Tuning a minibinder against a SocA-like Panacea domain

The target is an antitoxin SocA-like Panacea domain-containing protein: MNNKDMIKLERPYNAMDVANHVVQYFIDTNHKIPNLLLLKILYYLQADSLRQLGTPLFNGKIEKWGYGPVEPEVYSYFKSYGAAPIDSTAQYVEIGNDGSWHLINPINRQLQSQDVSVINKLANEIYNKYGDKPFQLVSKTHKEPMWSKDESKIRSGAMHIPYDNEEIREYFSNQGNWPWEN

The starting design is a 69-residue minibinder: MVSKEEKEEALKELKEMLDRIQKALEYVKKFVDDPEALKYIEDKFDHLIFGMMFVIAAYKEYFGKGEEE

Predicted structure:
């Protein structure tokens, strides 16, 4: 690895950088995950940052879809896998202020080490408890008031309904509401 | 008792349906030249595709481990 080319990232990250980290972690541990599980992991990673630090882990909006929370950019970059386990990180595009676009290669991009430790721990817990139970995981997200309060809108076909980061923070800051050991 | 072959055939049909839906989206996009209409159609297909991903996952969960996937 050429250390001269490493890019150390700062919070809040691009959602794709967090997604690529999670994907690579599960590739490296031989527990490749599908897009559905990745999206739920990202939701709880964001919730964990909001409840513990008051700030988002990644920028962008998580949306309320019929099958729970989805970060739409991450969904889009990995949807070609269908239901199959994801076996590679994805390059993604950023648009500069001057209108130029840049293809981002994830291989030389590093999250902060304190974030990596927290991410890996929570992601692994979710995988161990729900990796074989994605229906139960989606059902868990449906029972959270942030999703359930909008259920009729979601089921009637409304699109792009965002989660509110402050509602996420407030709900999960109550100790009894946080479902993970981490 | 549902045989292993019957379980695998049903899963295969679900995965083929997901693939056909994704291909249908790409085909439909060729005929829609209004950007706002295209975005609306893509969004609806994306929610449908995500739902099929969930159906496949729920089916695997119902029959135990996800096996080969």
């Amino acid at each position: 690895m050429n250390n001269k080319d490493m890019i150390k990232l700062e919070r809040p990250y691009n959602a794709m950088d967090v997604a690529n980290h999670v994907v690579q972690y599960f590739i490296d541990t031989n527990h490749k995950i599908p897009n559905l599980l990745l999206l739920k992991i990202l939701y709880y990673l964001q919730a964990d940052s909001l409840r513990q630090l008051g700030t988002p882990l990644f920028n962008g909006k998580i949306e309320k879809w019929g099958y729970g929370p989805v970060e739409p950019e991450v969904y889009s970059y990995f949807k070609s896998y269908g239901a199959a386990p994801i076996d590679s990180t994805a390059q993604y595009v950023e648009i500069g202020n001057d209108g130029s676009w840049h293809l981002i290669n994830p291989i030389n991009r590093q999250l902060q080490s304190q974030d990596v430790s927290v991410i890996n721990k929570l992601a692994n817990e979710i995988y161990n408890k729900y990796g074989d139970k994605p229906f139960q995981l989606v059902s868990k997200t449906h029972k959270e008031p942030m999703w359930s309060k909008d259920e009729s809108k979601i089921r009637s076909g409304a699109m792009h309904i965002p989660y509110d980061n402050e509602e996420i923070r407030e709900y999960f800051s109550n100790q009894g509401n946080w479902p993970w050991e981490n | 008792m549902v045989s292993k072959e019957e379980k695998e055939e049903a899963l295969k049909e679900l995965k083929e349906m997901l693939d056909r839906i994704q291909k249908a989206l790409e085909y439909v996009k060729k005929f829609v030249d209004d950007p706002e209409a295209l975005k609306y159609i893509e969004d609806k297909f994306d929610h449908l595709i995500f739902g099929m991903m969930f159906v496949i996952a729920a089916y695997k969960e119902y029959f135990g481990k996800g096996e080969e996937e």

The target's site combines aromatic and other nonpolar residues (L36, W65, Y67, Y75, P134, F135, M159), the small loop residues G82 and A83, and polar or charged groups such as K79, D132, K133 and H160. Every binding outcome here is judged from the interface of a computed structure, with neither structures nor outcomes measured. The starting design has no reliably predicted position on the target.

What happens with V55A, which shortens a side chain in the binder's second helix?

Prediction: Predicted affinity stays about the same. Neither version can be placed with confidence, so there are no contacts to interpret, and the starting design is kept.

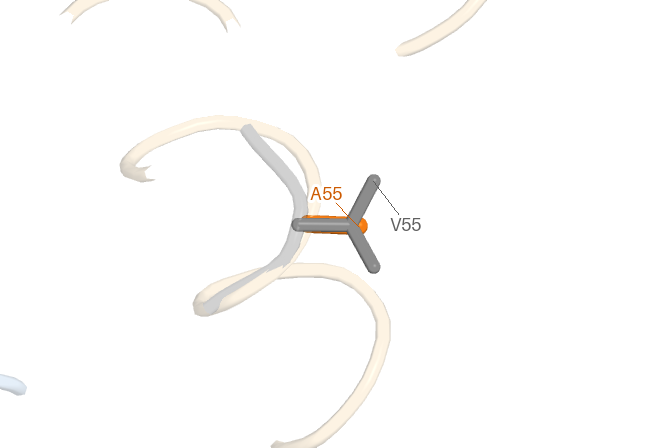
The binder's V55A change, with no target residue near enough to draw; close-ups show the old side chain in gray, the new one in orange and target residues in blue. Throughout, dashed lines are the polar contacts of just the one model drawn; the text goes by what most predictions agree on, which may be fewer bonds.

What does K60M do by removing a positive charge from the same helix?

Prediction: The variant comes out level with the starting design in the prediction. Its placement remains uncertain, and the change is dropped.

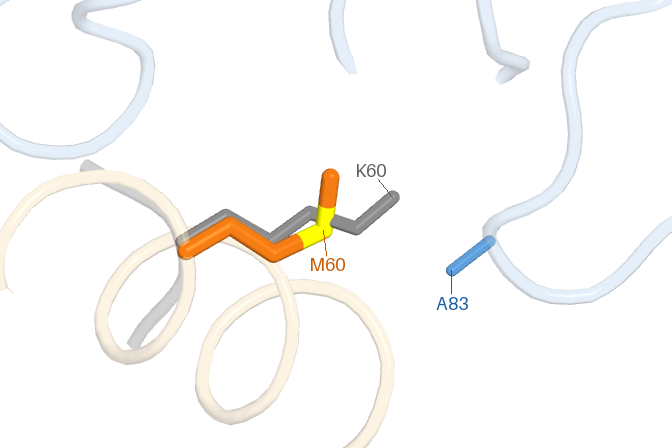
The binder's K60M change beside target A83.

How does the binder respond to F54T, a small polar residue in place of a ring in the second helix?

Prediction: F54T is predicted to improve binding. The binder now takes a well-defined position, with its T54 against target Y67 and F135. Phenylalanine may be too bulky to sit beside these two rings, whereas threonine offers them a compact surface that includes a methyl group. This becomes the best design so far.

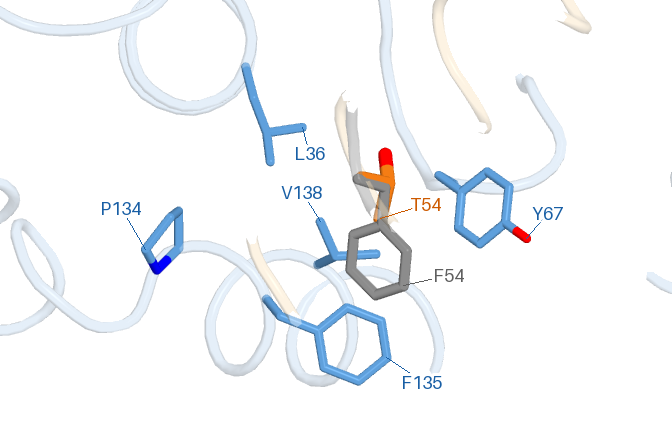
The binder's F54T change among target L36, Y67, P134, F135 and V138.

With T54 in place, what comes of G64R, late in the binder's second helix?

Prediction: Predicted binding is essentially unchanged. The glycine has no consistent partner, and arginine only grazes target D132, apparently too little for the opposite charges to matter. Glycine stays.

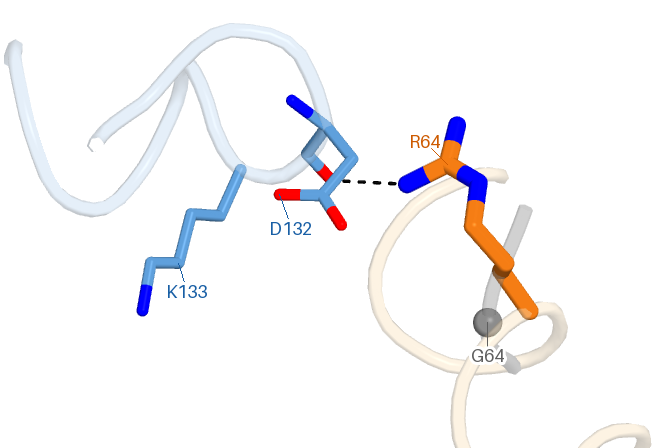
The binder's G64R change near target D132 and K133.

What if D43M and A57I together add nonpolar bulk to the second helix?

Prediction: The pair is predicted to weaken binding and is not kept. Binder M43 still lies against target M159, but lacks the aspartate's hydrogen bond to target H160. Where binder A57 only brushes target L36, P134 and F135, isoleucine presses against target P34, L36, A83 and P134. Binder M53 meanwhile trades target K79 for N35, and binder E61 loses its packing with target F135. The missing hydrogen bond, crowding by isoleucine, or both could be responsible.

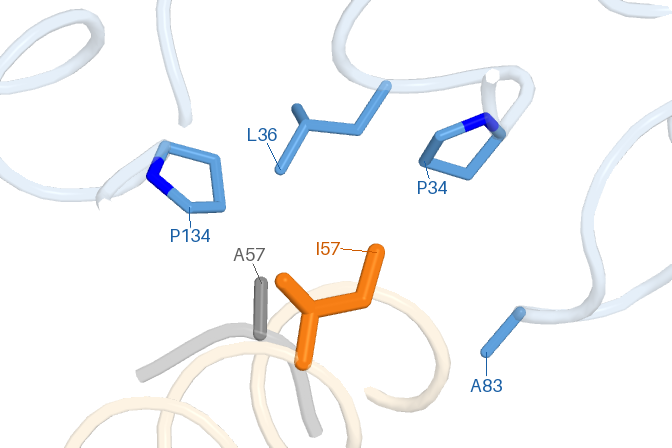
The binder's A57I change with target P34, L36, A83 and P134.

How do I56F and A57M, which enlarge two neighbors on that helix, fare?

Prediction: Predicted affinity decreases sharply. Beforehand, binder I56 rests on target A83, and binder A57 lightly meets target L36, P134 and F135. Afterward, the binder has no dependable placement. Limited room is a plausible cause, though the two changes cannot be judged separately. Both are discarded.

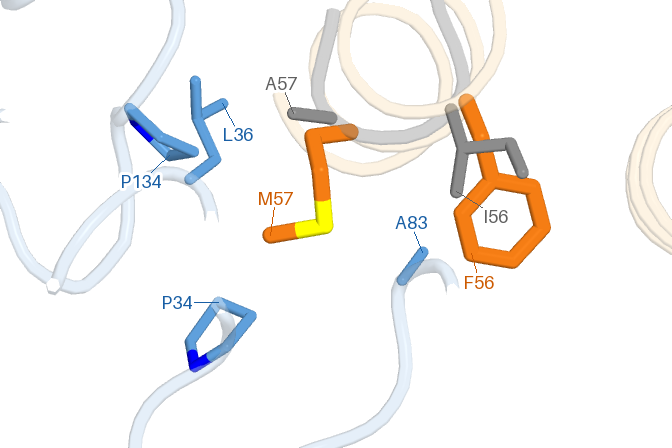
The binder's I56F and A57M changes with target P34, L36, A83 and P134.

What is the effect of E61M, which swaps a second-helix acid for a nonpolar chain of similar length?

Prediction: E61M is predicted to destabilize the complex. Binder E61 lies along target K133 and F135 and hydrogen bonds to the backbone of target F135 and Q136. With methionine, the binder's position becomes uncertain, suggesting that a polar tip able to bond to the backbone helps anchor it. Glutamate is retained.

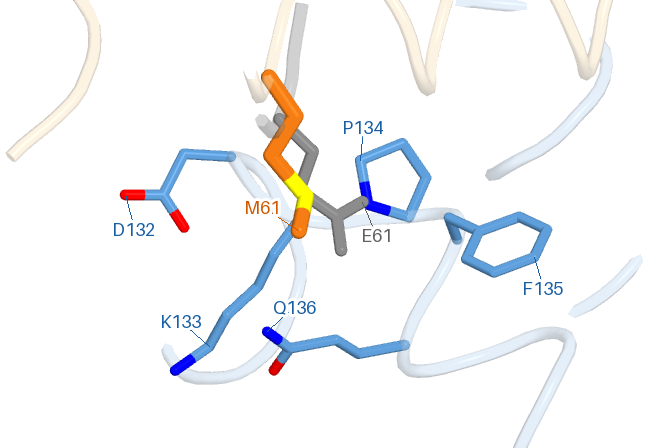
The binder's E61M change beside target D132, K133, P134, F135 and Q136.

What follows from pairing L18T in the first helix with M53V in the second?

Prediction: Computed affinity hardly moves. Binder residue 18 loses its contact with target G82. Binder residue 53 gives up target Y75 and K79, keeps G82 and adds A83, while binder Q22 loses its hydrogen bond to the backbone of target K79. The contacts do not explain why these losses cost so little. Neither change is carried forward.

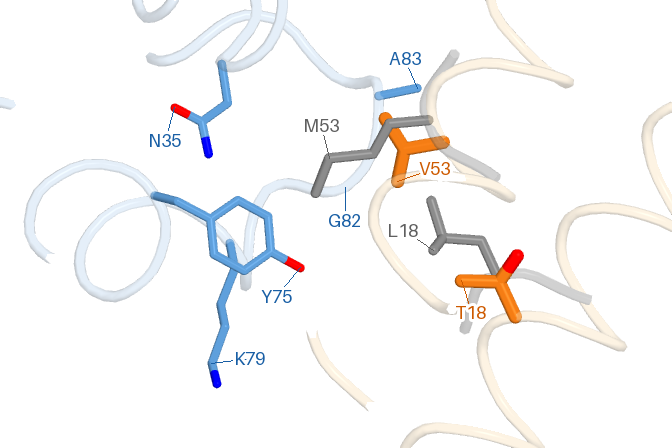
The binder's L18T and M53V changes with target N35, Y75, K79, G82 and A83.

And L18I alone, which moves the side chain's branch point?

Prediction: It roughly ties with the best design so far in the prediction. Leucine sits against target G82, whereas isoleucine only skims target G82 and A83. Binder M53 exchanges target Y75 and K79 for N35 and L36, so this region seems to allow more than one arrangement. Leucine stays.

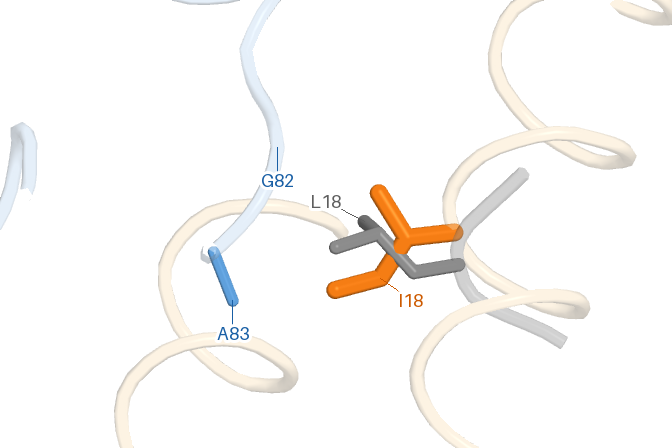
The binder's L18I change beside target G82 and A83.

What happens when D46I puts a branched nonpolar residue in the second helix?

Prediction: The change is predicted to impair binding severely and is rejected. Binder D46 forms a salt bridge with target K79 and meets target Y75 through packing and a backbone hydrogen bond. With isoleucine, no reliable arrangement of the complex emerges, probably in part because it cannot pair with the lysine's charge.

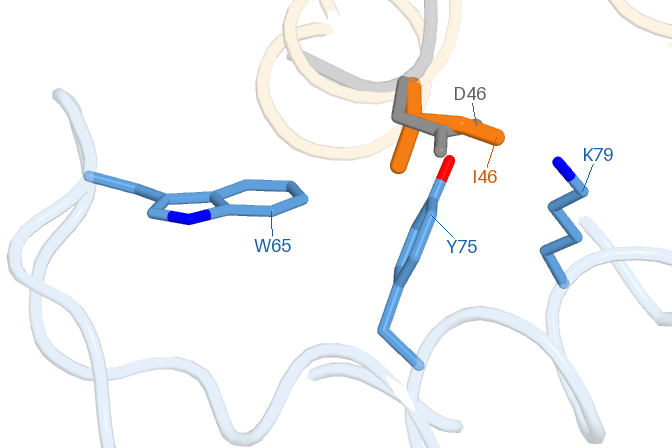
The binder's D46I change, laid onto the earlier design's pose, with target W65, Y75 and K79.

How does F50L, from aromatic to aliphatic in the middle of that helix, compare?

Prediction: Predicted affinity increases. Binder F50 touches target L36, L39, W65, Y67, V70 and Y75, while leucine keeps only W65 and Y75 of these. Binder Y40 also loses contact with target M159. Lost contacts do not themselves explain a gain, but the smaller side chain may fit this aromatic patch with less strain. F50L joins F54T in the best design so far.

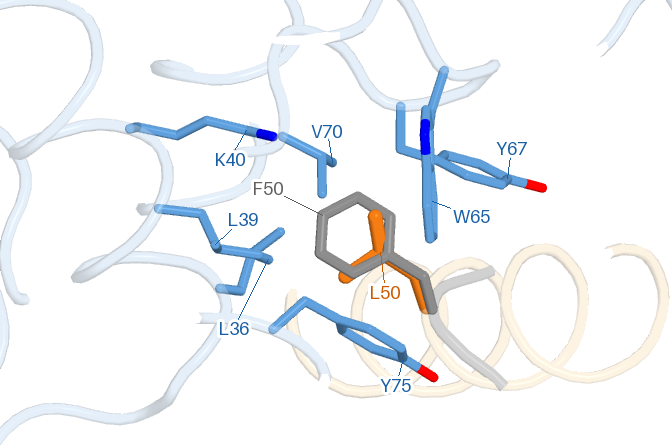
The binder's F50L change among target L36, L39, W65, Y67, V70 and Y75.

On this background, what does an aromatic ring introduced by D46F do?

Prediction: The variant comes out behind in the prediction, so aspartate stays. Phenylalanine lies against target Y75 and K79 and keeps the backbone hydrogen bond to that tyrosine, to which binder L50 gains one too. However, the aspartate's salt bridge to target K79, side-chain hydrogen bond to target Y75 and contact with target W65 are gone. Together with D46I, this suggests that nonpolar packing is a poor substitute for the carboxylate.

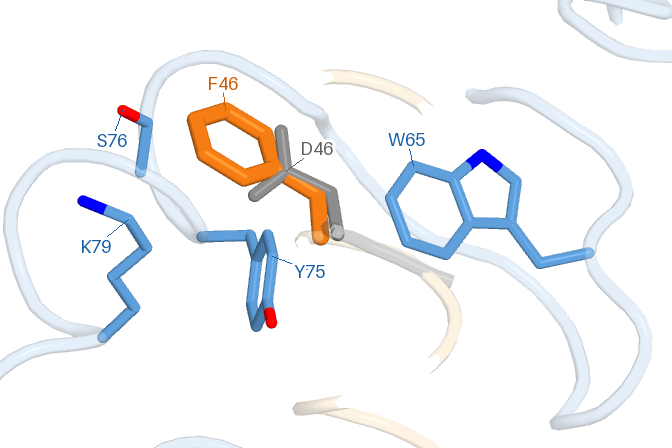
The binder's D46F change with target W65, Y75, S76 and K79.

What about Q22L, which replaces an amide in the first helix with a hydrocarbon?

Prediction: Q22L is predicted to stabilize the complex and is carried forward. Glutamine's hydrogen bond to the backbone of target K79 gives way to glancing contacts with target K79, S80 and G82. Binder M53 gains target N35, and binder K44 loses target M159. The hydrogen bond appears dispensable, but these small shifts offer no clear reason for the gain.

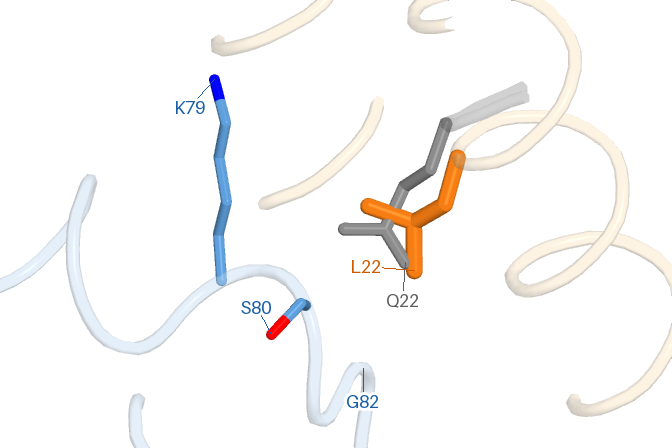
The binder's Q22L change beside target K79, S80 and G82.

What results when H47E and E61H are made together in the second helix?

Prediction: The pair is predicted to strengthen binding, and both enter the best design so far. Binder H47 rests against target Y67 and M159, which glutamate scarcely reaches. Binder H61 keeps the packing with target K133 and F135, and hydrogen bonds to the target backbone at D132 instead of F135 and Q136. Binder L22 and A57 settle against target K79 and F135, respectively, while target Y75 loses its packing with binder L50 and its backbone hydrogen bond with binder D46. Neither change can be credited alone, though histidine, unlike the earlier methionine, preserves a polar group at binder position 61.

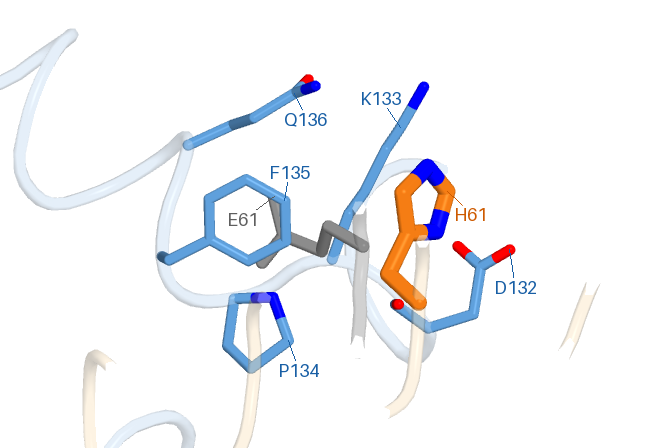
The binder's E61H change beside target D132, K133, P134, F135 and Q136.

Does G64R behave differently with binder H61 nearby?

Prediction: Predicted affinity again holds about steady. Glycine makes no lasting contact, and arginine again just brushes target D132, so the change is left out.

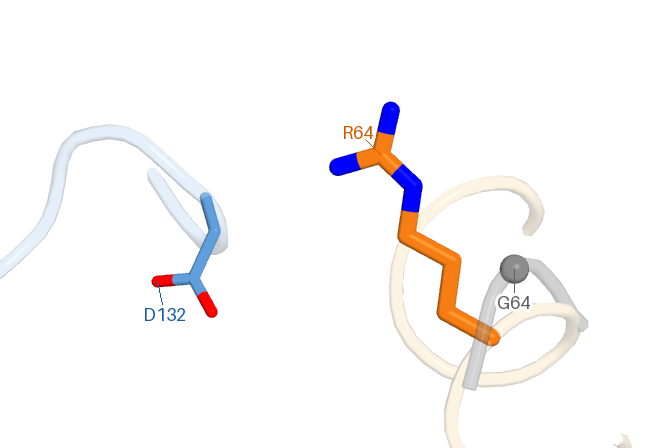
The binder's G64R change near target D132.

The best design overall carries Q22L, H47E, F50L, F54T and E61H, and comes out far ahead of the start in the prediction, with a confidently modelled interface: MVSKEEKEEALKELKEMLDRILKALEYVKKFVDDPEALKYIEDKFDELILGMMTVIAAYKHYFGKGEEE

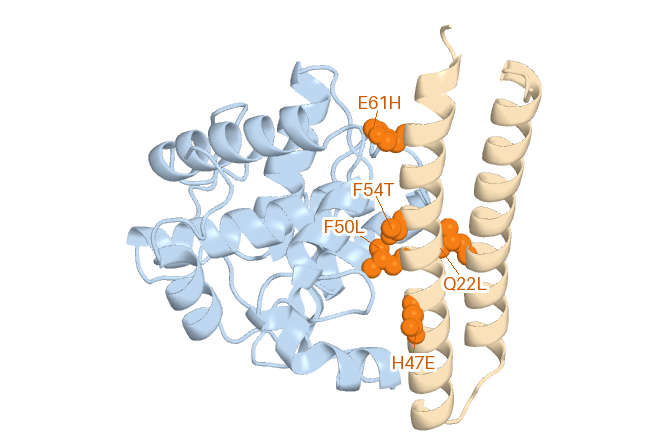
The whole final complex, with the target in pale blue, the binder in pale orange and side chains that differ from the start as orange spheres.

What does this target want from a binder? The predictions favor an interface carried by the second helix, with first-helix L18 and L22 adding nonpolar contact around target K79, G82 and A83. At one end they favor polar anchors, most clearly binder D46, which pairs with target K79 and hydrogen bonds to target Y75. Binder E42 also pairs with that lysine, and binder K39 and D43 hydrogen bond to target H160, though none of these three is tested alone.

In the middle, the predictions favor modest size: binder L50 against target W65 and Y67, and binder T54 against target Y67 and F135, with binder I49, M53 and I56 packing alongside. Farther on, binder A57, A58, H61 and Y62 gather around target F135, and binder position 61 appears to suit a side chain that both packs and hydrogen bonds to the target backbone. The predictions argue against phenylalanine at binder positions 50 and 54, nonpolar replacements at 46 and 61, and, less certainly because it is only tried alongside other changes, extra bulk at 57.